Target, a DUF7716 domain-containing protein from Clostridia (possibly one domain of it): MIKDKSCLFKDIIEDMKNIYLEFGDEKLIEDDDWCIYTVEEKLEPDTECYVFDYPDYDDETGEEILPEYAVKHQMKCVTTCEALQDVIANSLSQRSDLTVEQLIDAVNYYFDKIAFMEF

Starting nanobody (VHH): QVQLVESGGGLVQAGGTLKLSCAASGSISLYLAFAWYRQAPGKQRELVASITLMGRTKYADSVKGRFTISKDNAENTLYLRMNSLKPEDTAVYYCKATMLRRRRVKFYWGQGTQVTVSS

Predicted complex (target, then binder):
């Protein structure tokens, strides 16, 4: 995943879908150590997202330290790479012909139900 | 408020085994993932192992094949079994929980437990 760049959520999901379908799960999970940050509560296809590292941790206070750009623009961490990788791999293992919109539905289902959507 | 309490650390000889536990408390309804991190003196805190809601695991290369992460979902307890311990495994080990709250990811950390591996 390209860090420090604005992108649409659908483009992130499409990239992950293509990696999984062409190269499989092992290749999908190699691209790790990133989170999605946004100002919006819900992830929809056209949601503007930023990809940064995980929040840092202050040893003295125990508080999370968000990436500087996320703090400046009041963004929140809305998902981790592992959560997305799980949903993508689970969904496409059920049906390889799912659309990006269906995968986004599965991501939102996962966050709402803490479960994988069945296809 | 989430609280995470680690236990099971201590002093062990090289080649030995330890099992760490992390008990979660508070009003917890949603866990996306758990992880163990460690921090040796003068070093950055590093991922040791993680486990997602549906059981997908990841391990740092330095511990792969020696350490096993597991969880008991009913008890909200995370475990790390550490076999074939080496002096370089000496560190404070931290439990991390990844939770979803109001469509935002929050990370919670325990206070840490010391593991010391003597030669």
């Amino acid at each position: 995943m390209i860090k420090d760049k604005s992108c649409l959520f659908k483009d992130i999901i499409e990239d992950m879908k293509n990696i999984y379908l062409e190269f499989g799960d092992e290749k999908l999970i190699e691209d790790d150590d990133w989170c999605i940050y946004t100002v919006e509560e819900k992830l929809e296809p056209d949601t503007e997202c930023y990809v940064f590292d995980y929040p840092d941790y202050d040893d003295e206070t125990g508080e999370e330290i968000l990436p500087e750009y996320a703090v400046k623009h009041q963004m929140k961490c809305v998902t981790t790479c592992e959560a997305l990788q799980d949903v993508i791999a689970n969904s496409l293992s059920q049906r390889s012909d799912l659309t990006v919109e269906q995968l986004i539905d599965a991501v939102n289902y996962y966050f709402d139900k803490i479960a994988f959507m069945e296809f | 408020q989430v609280q995470l309490v680690e236990s099971g650390g201590g002093l062990v000889q090289a080649g030995g085994t330890l099992k760490l536990s992390c008990a979660a408390s508070g009003s917890i309804s949603l866990y996306l993932a758990f992880a163990w991190y460690r921090q040796a003196p003068g070093k950055q805190r590093e991922l040791v192992a993680s486990i997602t809601l549906m059981g997908r695991t990841k391990y740092a290369d330095s511990v792969k094949g020696r350490f096993t992460i597991s969880k008991d979902n009913a008890e909200n307890t995370l475990y790390l079994r550490m076999n074939s311990l080496k002096p370089e495994d000496t560190a404070v080990y931290y439990c991390k929980a990844t939770m979803l709250r109001r469509r935002r990811v929050k990370f919670y950390w325990g206070q840490g437990t010391q593991v010391t591996v003597s030669s």

The site was an acidic surface with exposed hydrophobic patches. Target helices supplied Asp25, Glu82, Asp86, Tyr110 and Phe111, strands supplied Tyr57, Glu64 and the stretch from Lys76 to Thr80, and loops added Tyr54, Pro55, Ile114 and Phe116. The nanobody's CDR1 lay against target Tyr110 and Ile114, its CDR2 faced Asp25 and Asp86, and its CDR3 ran along the strand at Cys77. Residues are numbered sequentially along each chain, with no antibody scheme applied.

All structures and binding outcomes here were computed, and none was measured. Each design was compared with the reference, the best design up to that point, beginning with the starting nanobody.

Design 1 combined Leu30Arg in CDR1 with Thr98Asp in CDR3 and ranked better. Leu30 had rested against target Ile114. The arginine kept that contact and added a hydrogen bond to the backbone of target Phe111, while binder Leu32 also gained contact with Phe111. Position 98 only grazed target Thr80, as either threonine or aspartate. The new hydrogen bond was a plausible source of the gain, but the edits were not tested apart. Both were kept in the new reference.

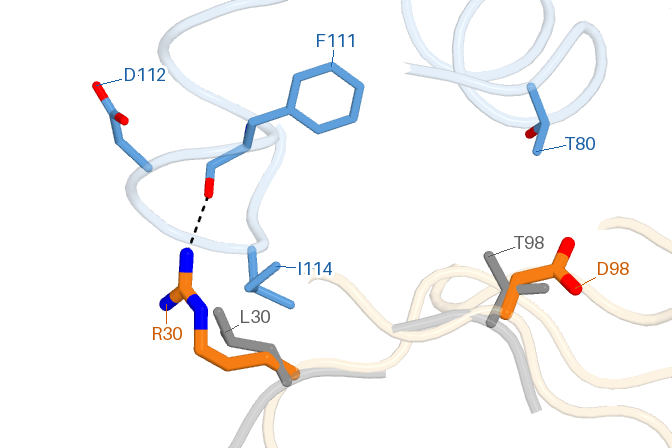
Leu30Arg and Thr98Asp near target Thr80, Phe111, Asp112 and Ile114, with old side chains in gray, new ones in orange and target residues in blue. Throughout, dashed lines are the polar contacts of just the one model drawn; the discussion ignores those that don't recur across predictions.

Design 2, Ala33Arg in CDR1, ranked better and became the reference. The alanine had made no lasting contact, whereas the arginine reached target Glu82, lay against it and formed a salt bridge. Pairing with this carboxylate apparently outweighed some lost packing, of binder Leu32 on target Phe111 and of binder Arg56 on target Asp86.

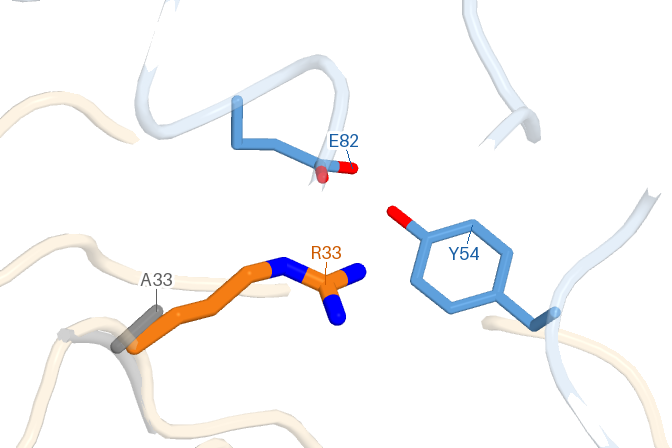
Ala33Arg with target Tyr54 and Glu82.

With Arg56Gly in CDR2, design 3 ranked far worse. Arg56 had formed salt bridges with target Asp25 and Asp86 and leaned on Ile29, and glycine replaced none of this. An arginine's broad, charged tip can serve neighboring carboxylates at once, so the edit probably removed an anchor. It may also have loosened the loop.

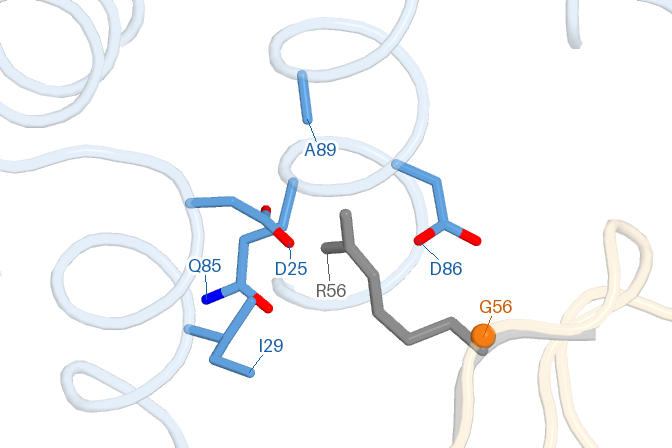
Arg56Gly with target Asp25, Ile29, Gln85, Asp86 and Ala89.

Design 4 carried Arg103Lys in CDR3 and ranked about level with the reference. Lysine lay against target Glu41 just as arginine had, and binder Arg56 regained its packing on target Asp86. The swap preserved a long, positively charged side chain and offered no evident advantage, so it was not kept.

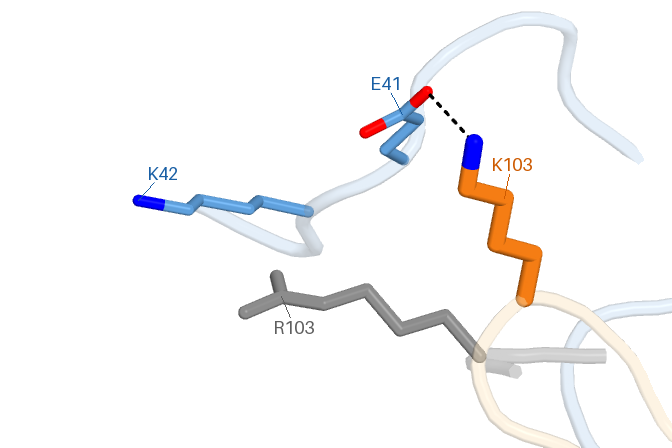
Arg103Lys with target Glu41 and Lys42.

The CDR2 edits Leu53Tyr and Arg56Gln together made design 5 rank far worse. In the reference, Leu53 sat against target Tyr110 and Ile114, and Arg56 bridged target Asp25 and Asp86. The variant could not be placed reliably on the target, so its contacts could not be read. Losing the charge at 56 fitted the result of design 3, though the bulkier, more polar tyrosine may have contributed.

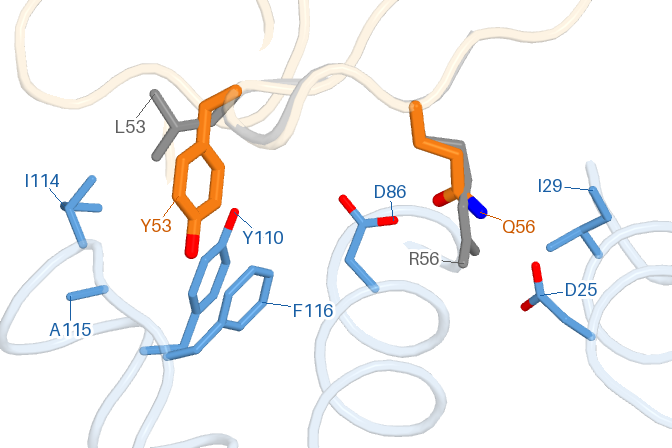
Arg56Gln and Leu53Tyr, laid onto the earlier design's pose, with target Asp25, Ile29, Asp86, Tyr110, Ile114, Ala115 and Phe116.

Arg103Gly left the ranking of design 6 essentially unchanged. Packing on target Glu41 gave way to glancing contact with Glu41, Cys77 and Val78, and binder Arg104 lost touch with target Val78. Since both lysine and glycine were tolerated, the side chain at 103 seemed to add little to predicted binding. Design 2 remained the reference.

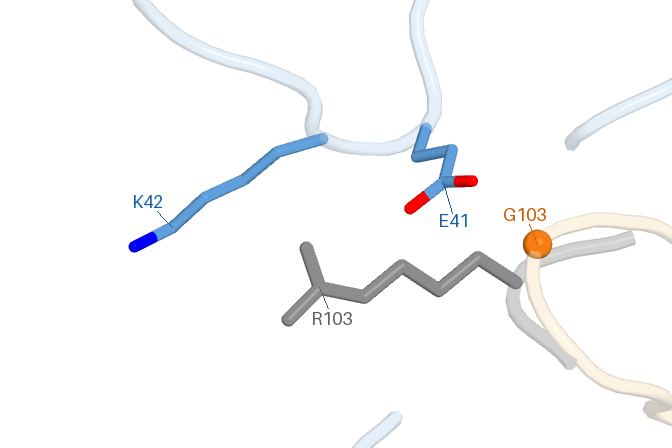
Arg103Gly with target Glu41 and Lys42.

Design 7, Phe107Tyr in CDR3, ranked far worse. The phenylalanine had nestled among target Tyr54, Pro55, Glu64, Cys77 and Thr80, with a backbone hydrogen bond to Glu64. Tyrosine held on to only Tyr54 and Pro55, and across the interface binder Leu32 came away from target Tyr110. The pocket probably had no room or suitable partner for the added hydroxyl. Binder Asp98 no longer sat near the like charge of target Glu82, but that did not make up for the losses.

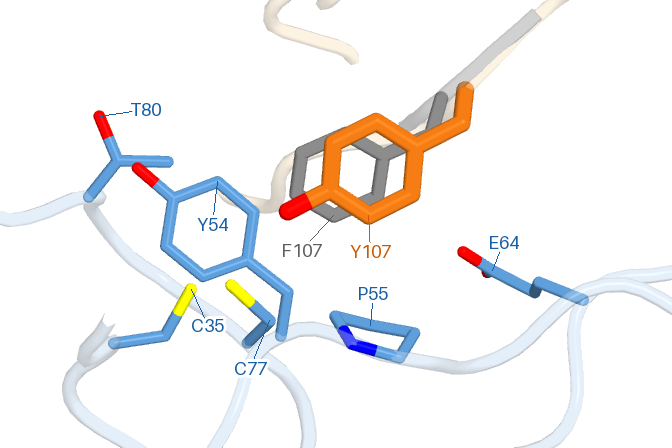
Phe107Tyr with target Cys35, Tyr54, Pro55, Glu64, Cys77 and Thr80.

Design 8 introduced Arg104Lys in CDR3 and ranked neither better nor worse. Arg104 had hydrogen-bonded to the backbone of target Glu40 and touched Lys76 and Val78. The lysine kept only the Lys76 contact, with the positive charges close together. These contacts looked poorer, yet the ranking held, suggesting that little depended on them. The edit was dropped.

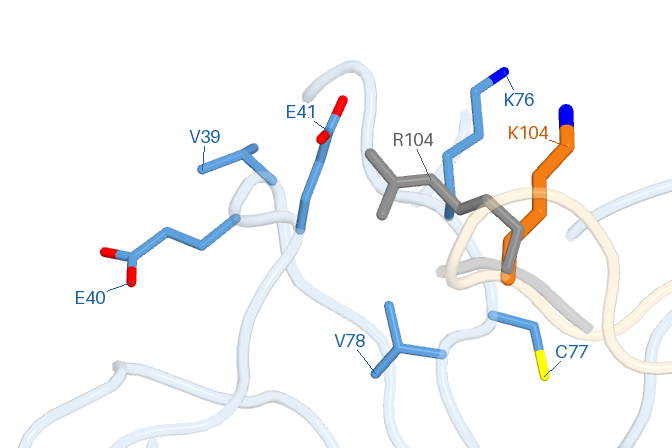
Arg104Lys with target Val39, Glu40, Glu41, Lys76, Cys77 and Val78.

Thr52Lys in CDR2 made design 9 rank worse. Thr52 had sat against target Asp86 and hydrogen-bonded to it. Lysine made a salt bridge there instead and also touched target Glu82, so the contacts alone did not explain the decline. Possibly a compact hydroxyl fitted better than a long, flexible cation in a region already served by binder Arg33 and Arg56.

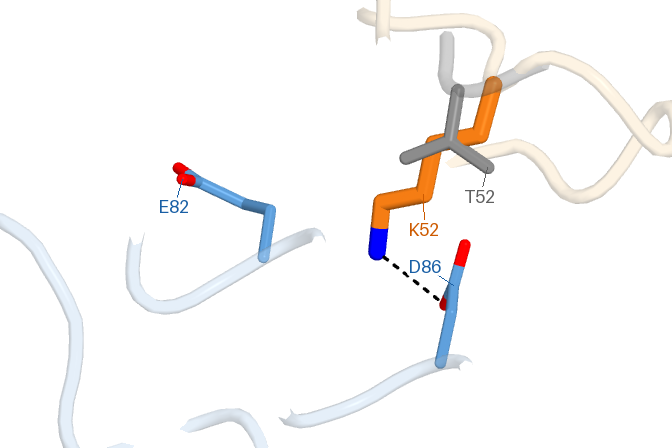
Thr52Lys with target Glu82 and Asp86.

Design 10, with Met54Ala in CDR2, ranked better. Methionine had touched target Phe116. Alanine kept that contact and also met target Asp86, while binder Arg104 lost its contact with target Val78. The smaller side chain may have let the loop settle closer to the target, with less flexibility to give up on binding. This became the reference, now carrying Arg30, Arg33, Ala54 and Asp98.

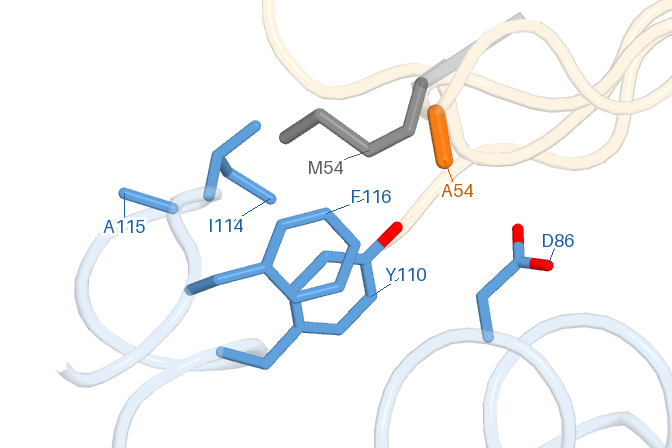
Met54Ala with target Asp86, Tyr110, Ile114, Ala115 and Phe116.

Design 11 paired Leu53Phe in CDR2 with Val105Ala in CDR3 and ranked far worse. Leu53 had covered target Tyr110 and Ile114. Val105 had rested on target Thr79 and made a main-chain hydrogen bond with Cys77. No dependable binding mode emerged for the variant. Alanine can make the same main-chain bond, but it favors an extended strand less than valine does and buries less surface. This design alone could not separate that effect from the larger ring at 53.

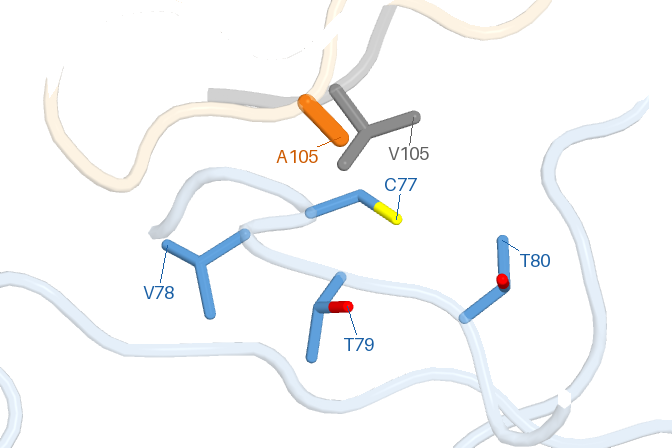
Val105Ala with target Cys77, Val78, Thr79 and Thr80.

For design 12, Leu100Tyr in CDR3, the ranking stayed about the same. Both side chains lay against target Phe111. Binder Leu32 gained contact with that ring too, but the salt bridges from binder Arg103 to target Asp112 and from binder Lys106 to target Glu64 disappeared. The position seemed to accept either an aliphatic or an aromatic group, and leucine was retained.

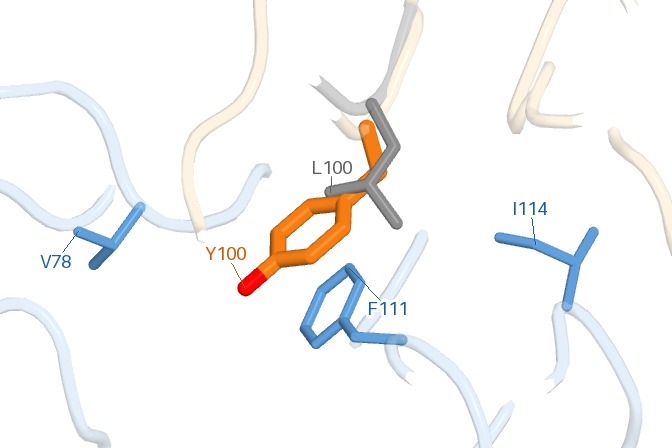
Leu100Tyr with target Val78, Phe111 and Ile114.

Design 13, Arg33Gly in CDR1, ranked far worse. The packing and salt bridge with target Glu82 vanished, and glycine found no stable partner. New contacts of binder Arg103 with target Phe111 and binder Val105 with target Cys77 did not compensate. Together with design 2, this supported a positive charge reaching Glu82, although glycine's flexibility may have added to the cost.

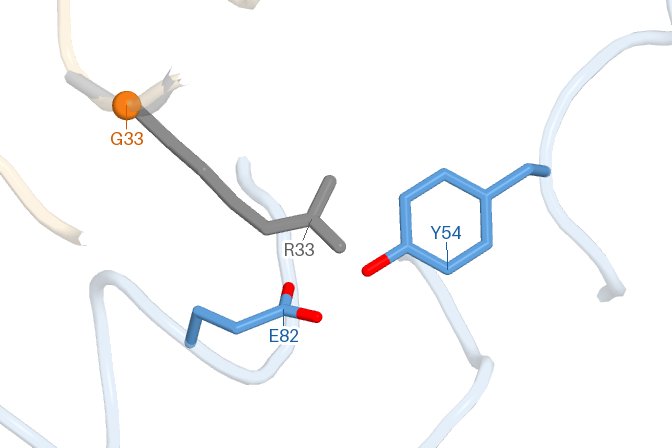
Arg33Gly with target Tyr54 and Glu82.

Ser29Asp in CDR1 and Leu53Phe in CDR2 gave design 14 much the same rank as the reference. Position 29 stayed clear of the target, and Phe53 took over the leucine's contacts with target Tyr110 and Ile114. Salt bridges from binder Arg45 to target Asp59 and from binder Lys106 to target Glu64 were lost without evident penalty. Phenylalanine therefore appeared to fit at 53, pointing to Val105Ala as the likelier problem in design 11. Neither edit was carried forward.

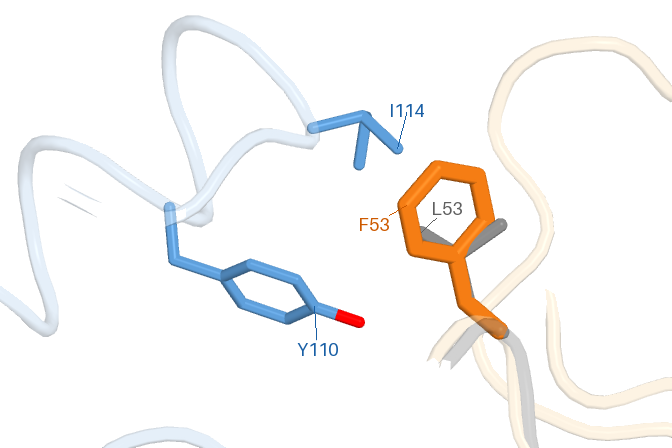
Leu53Phe with target Tyr110 and Ile114.

Design 15 joined Leu53Ile in CDR2 to Phe107Tyr in CDR3 and ranked far worse. Isoleucine kept target Tyr110 but lost Ile114. Tyr107 retained target Pro55 and Glu64, including the backbone hydrogen bond, but lost Tyr54, Cys77 and Thr80. As in design 7, the tyrosine failed to reach Cys77 and Thr80. Because that edit had been so costly alone, the isoleucine's share could not be judged.

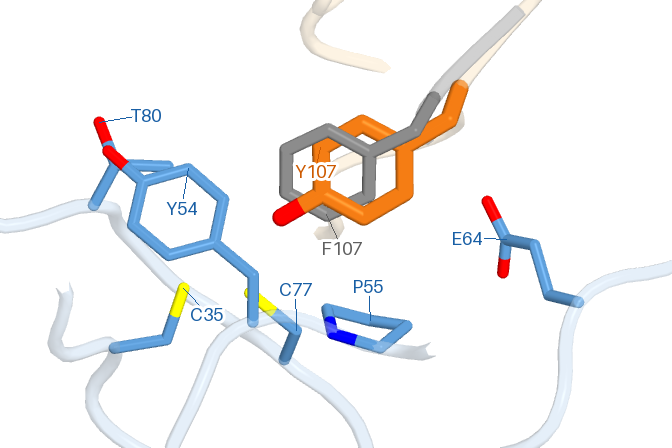
Phe107Tyr with target Cys35, Tyr54, Pro55, Glu64, Cys77 and Thr80.

With Leu32Val in CDR1 and Arg56Ser in CDR2, design 16 ranked far worse. Its position on the target was too uncertain to assign contacts. Serine could not be expected to replace the arginine's salt bridges to target Asp25 and Asp86, consistent with the other replacements at 56. The shorter valine may also have weakened the contact Leu32 had made with target Tyr110, but it was not tested alone.

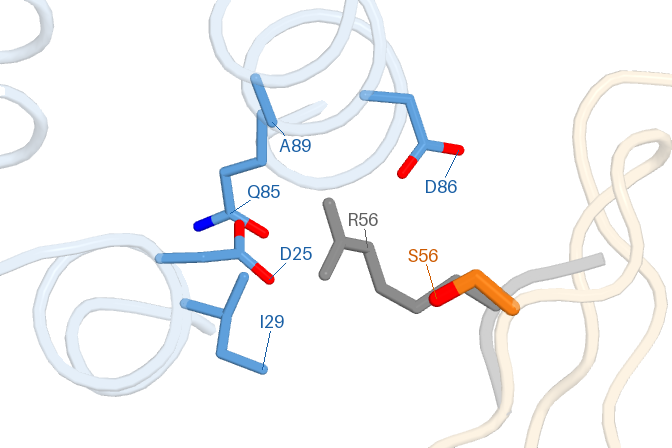
Arg56Ser, laid onto the earlier design's pose, with target Asp25, Ile29, Gln85, Asp86 and Ala89.

Design 10 was the best overall. With Leu30Arg, Ala33Arg, Met54Ala and Thr98Asp, it ranked far better than the starting nanobody, and its interface was predicted with confidence.

Final sequence: QVQLVESGGGLVQAGGTLKLSCAASGSISRYLRFAWYRQAPGKQRELVASITLAGRTKYADSVKGRFTISKDNAENTLYLRMNSLKPEDTAVYYCKADMLRRRRVKFYWGQGTQVTVSS

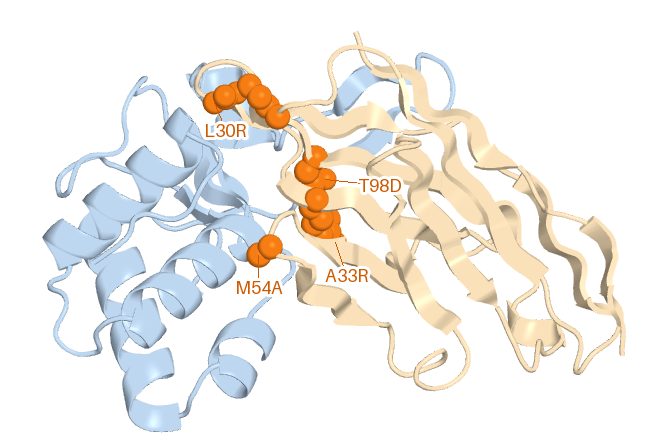
The whole final complex, with the target in pale blue, the binder in pale orange and the side chains that differ from the start as orange spheres.

The predictions favored a binder with well-placed arginines and closely fitting hydrophobic groups. The clearest requirements were Arg33 against target Glu82, Arg56 between target Asp25 and Asp86, and Phe107 in the pocket formed by target Tyr54, Pro55, Glu64, Cys77 and Thr80. Small side chains suited the binder positions near target Asp86, with threonine at 52 and alanine at 54. Val105 along the target strand and Arg30 at the backbone of target Phe111 also looked useful, though the evidence came only from paired edits.

There was more freedom at binder position 53 (leucine or phenylalanine), 100 (leucine or tyrosine), 103 (arginine, lysine or glycine) and 104 (arginine or lysine). The predictions argued against removing the arginine at 33 or 56, adding a hydroxyl to the ring at 107, or placing lysine at 52, where extra positive charge ranked worse even on this acidic surface.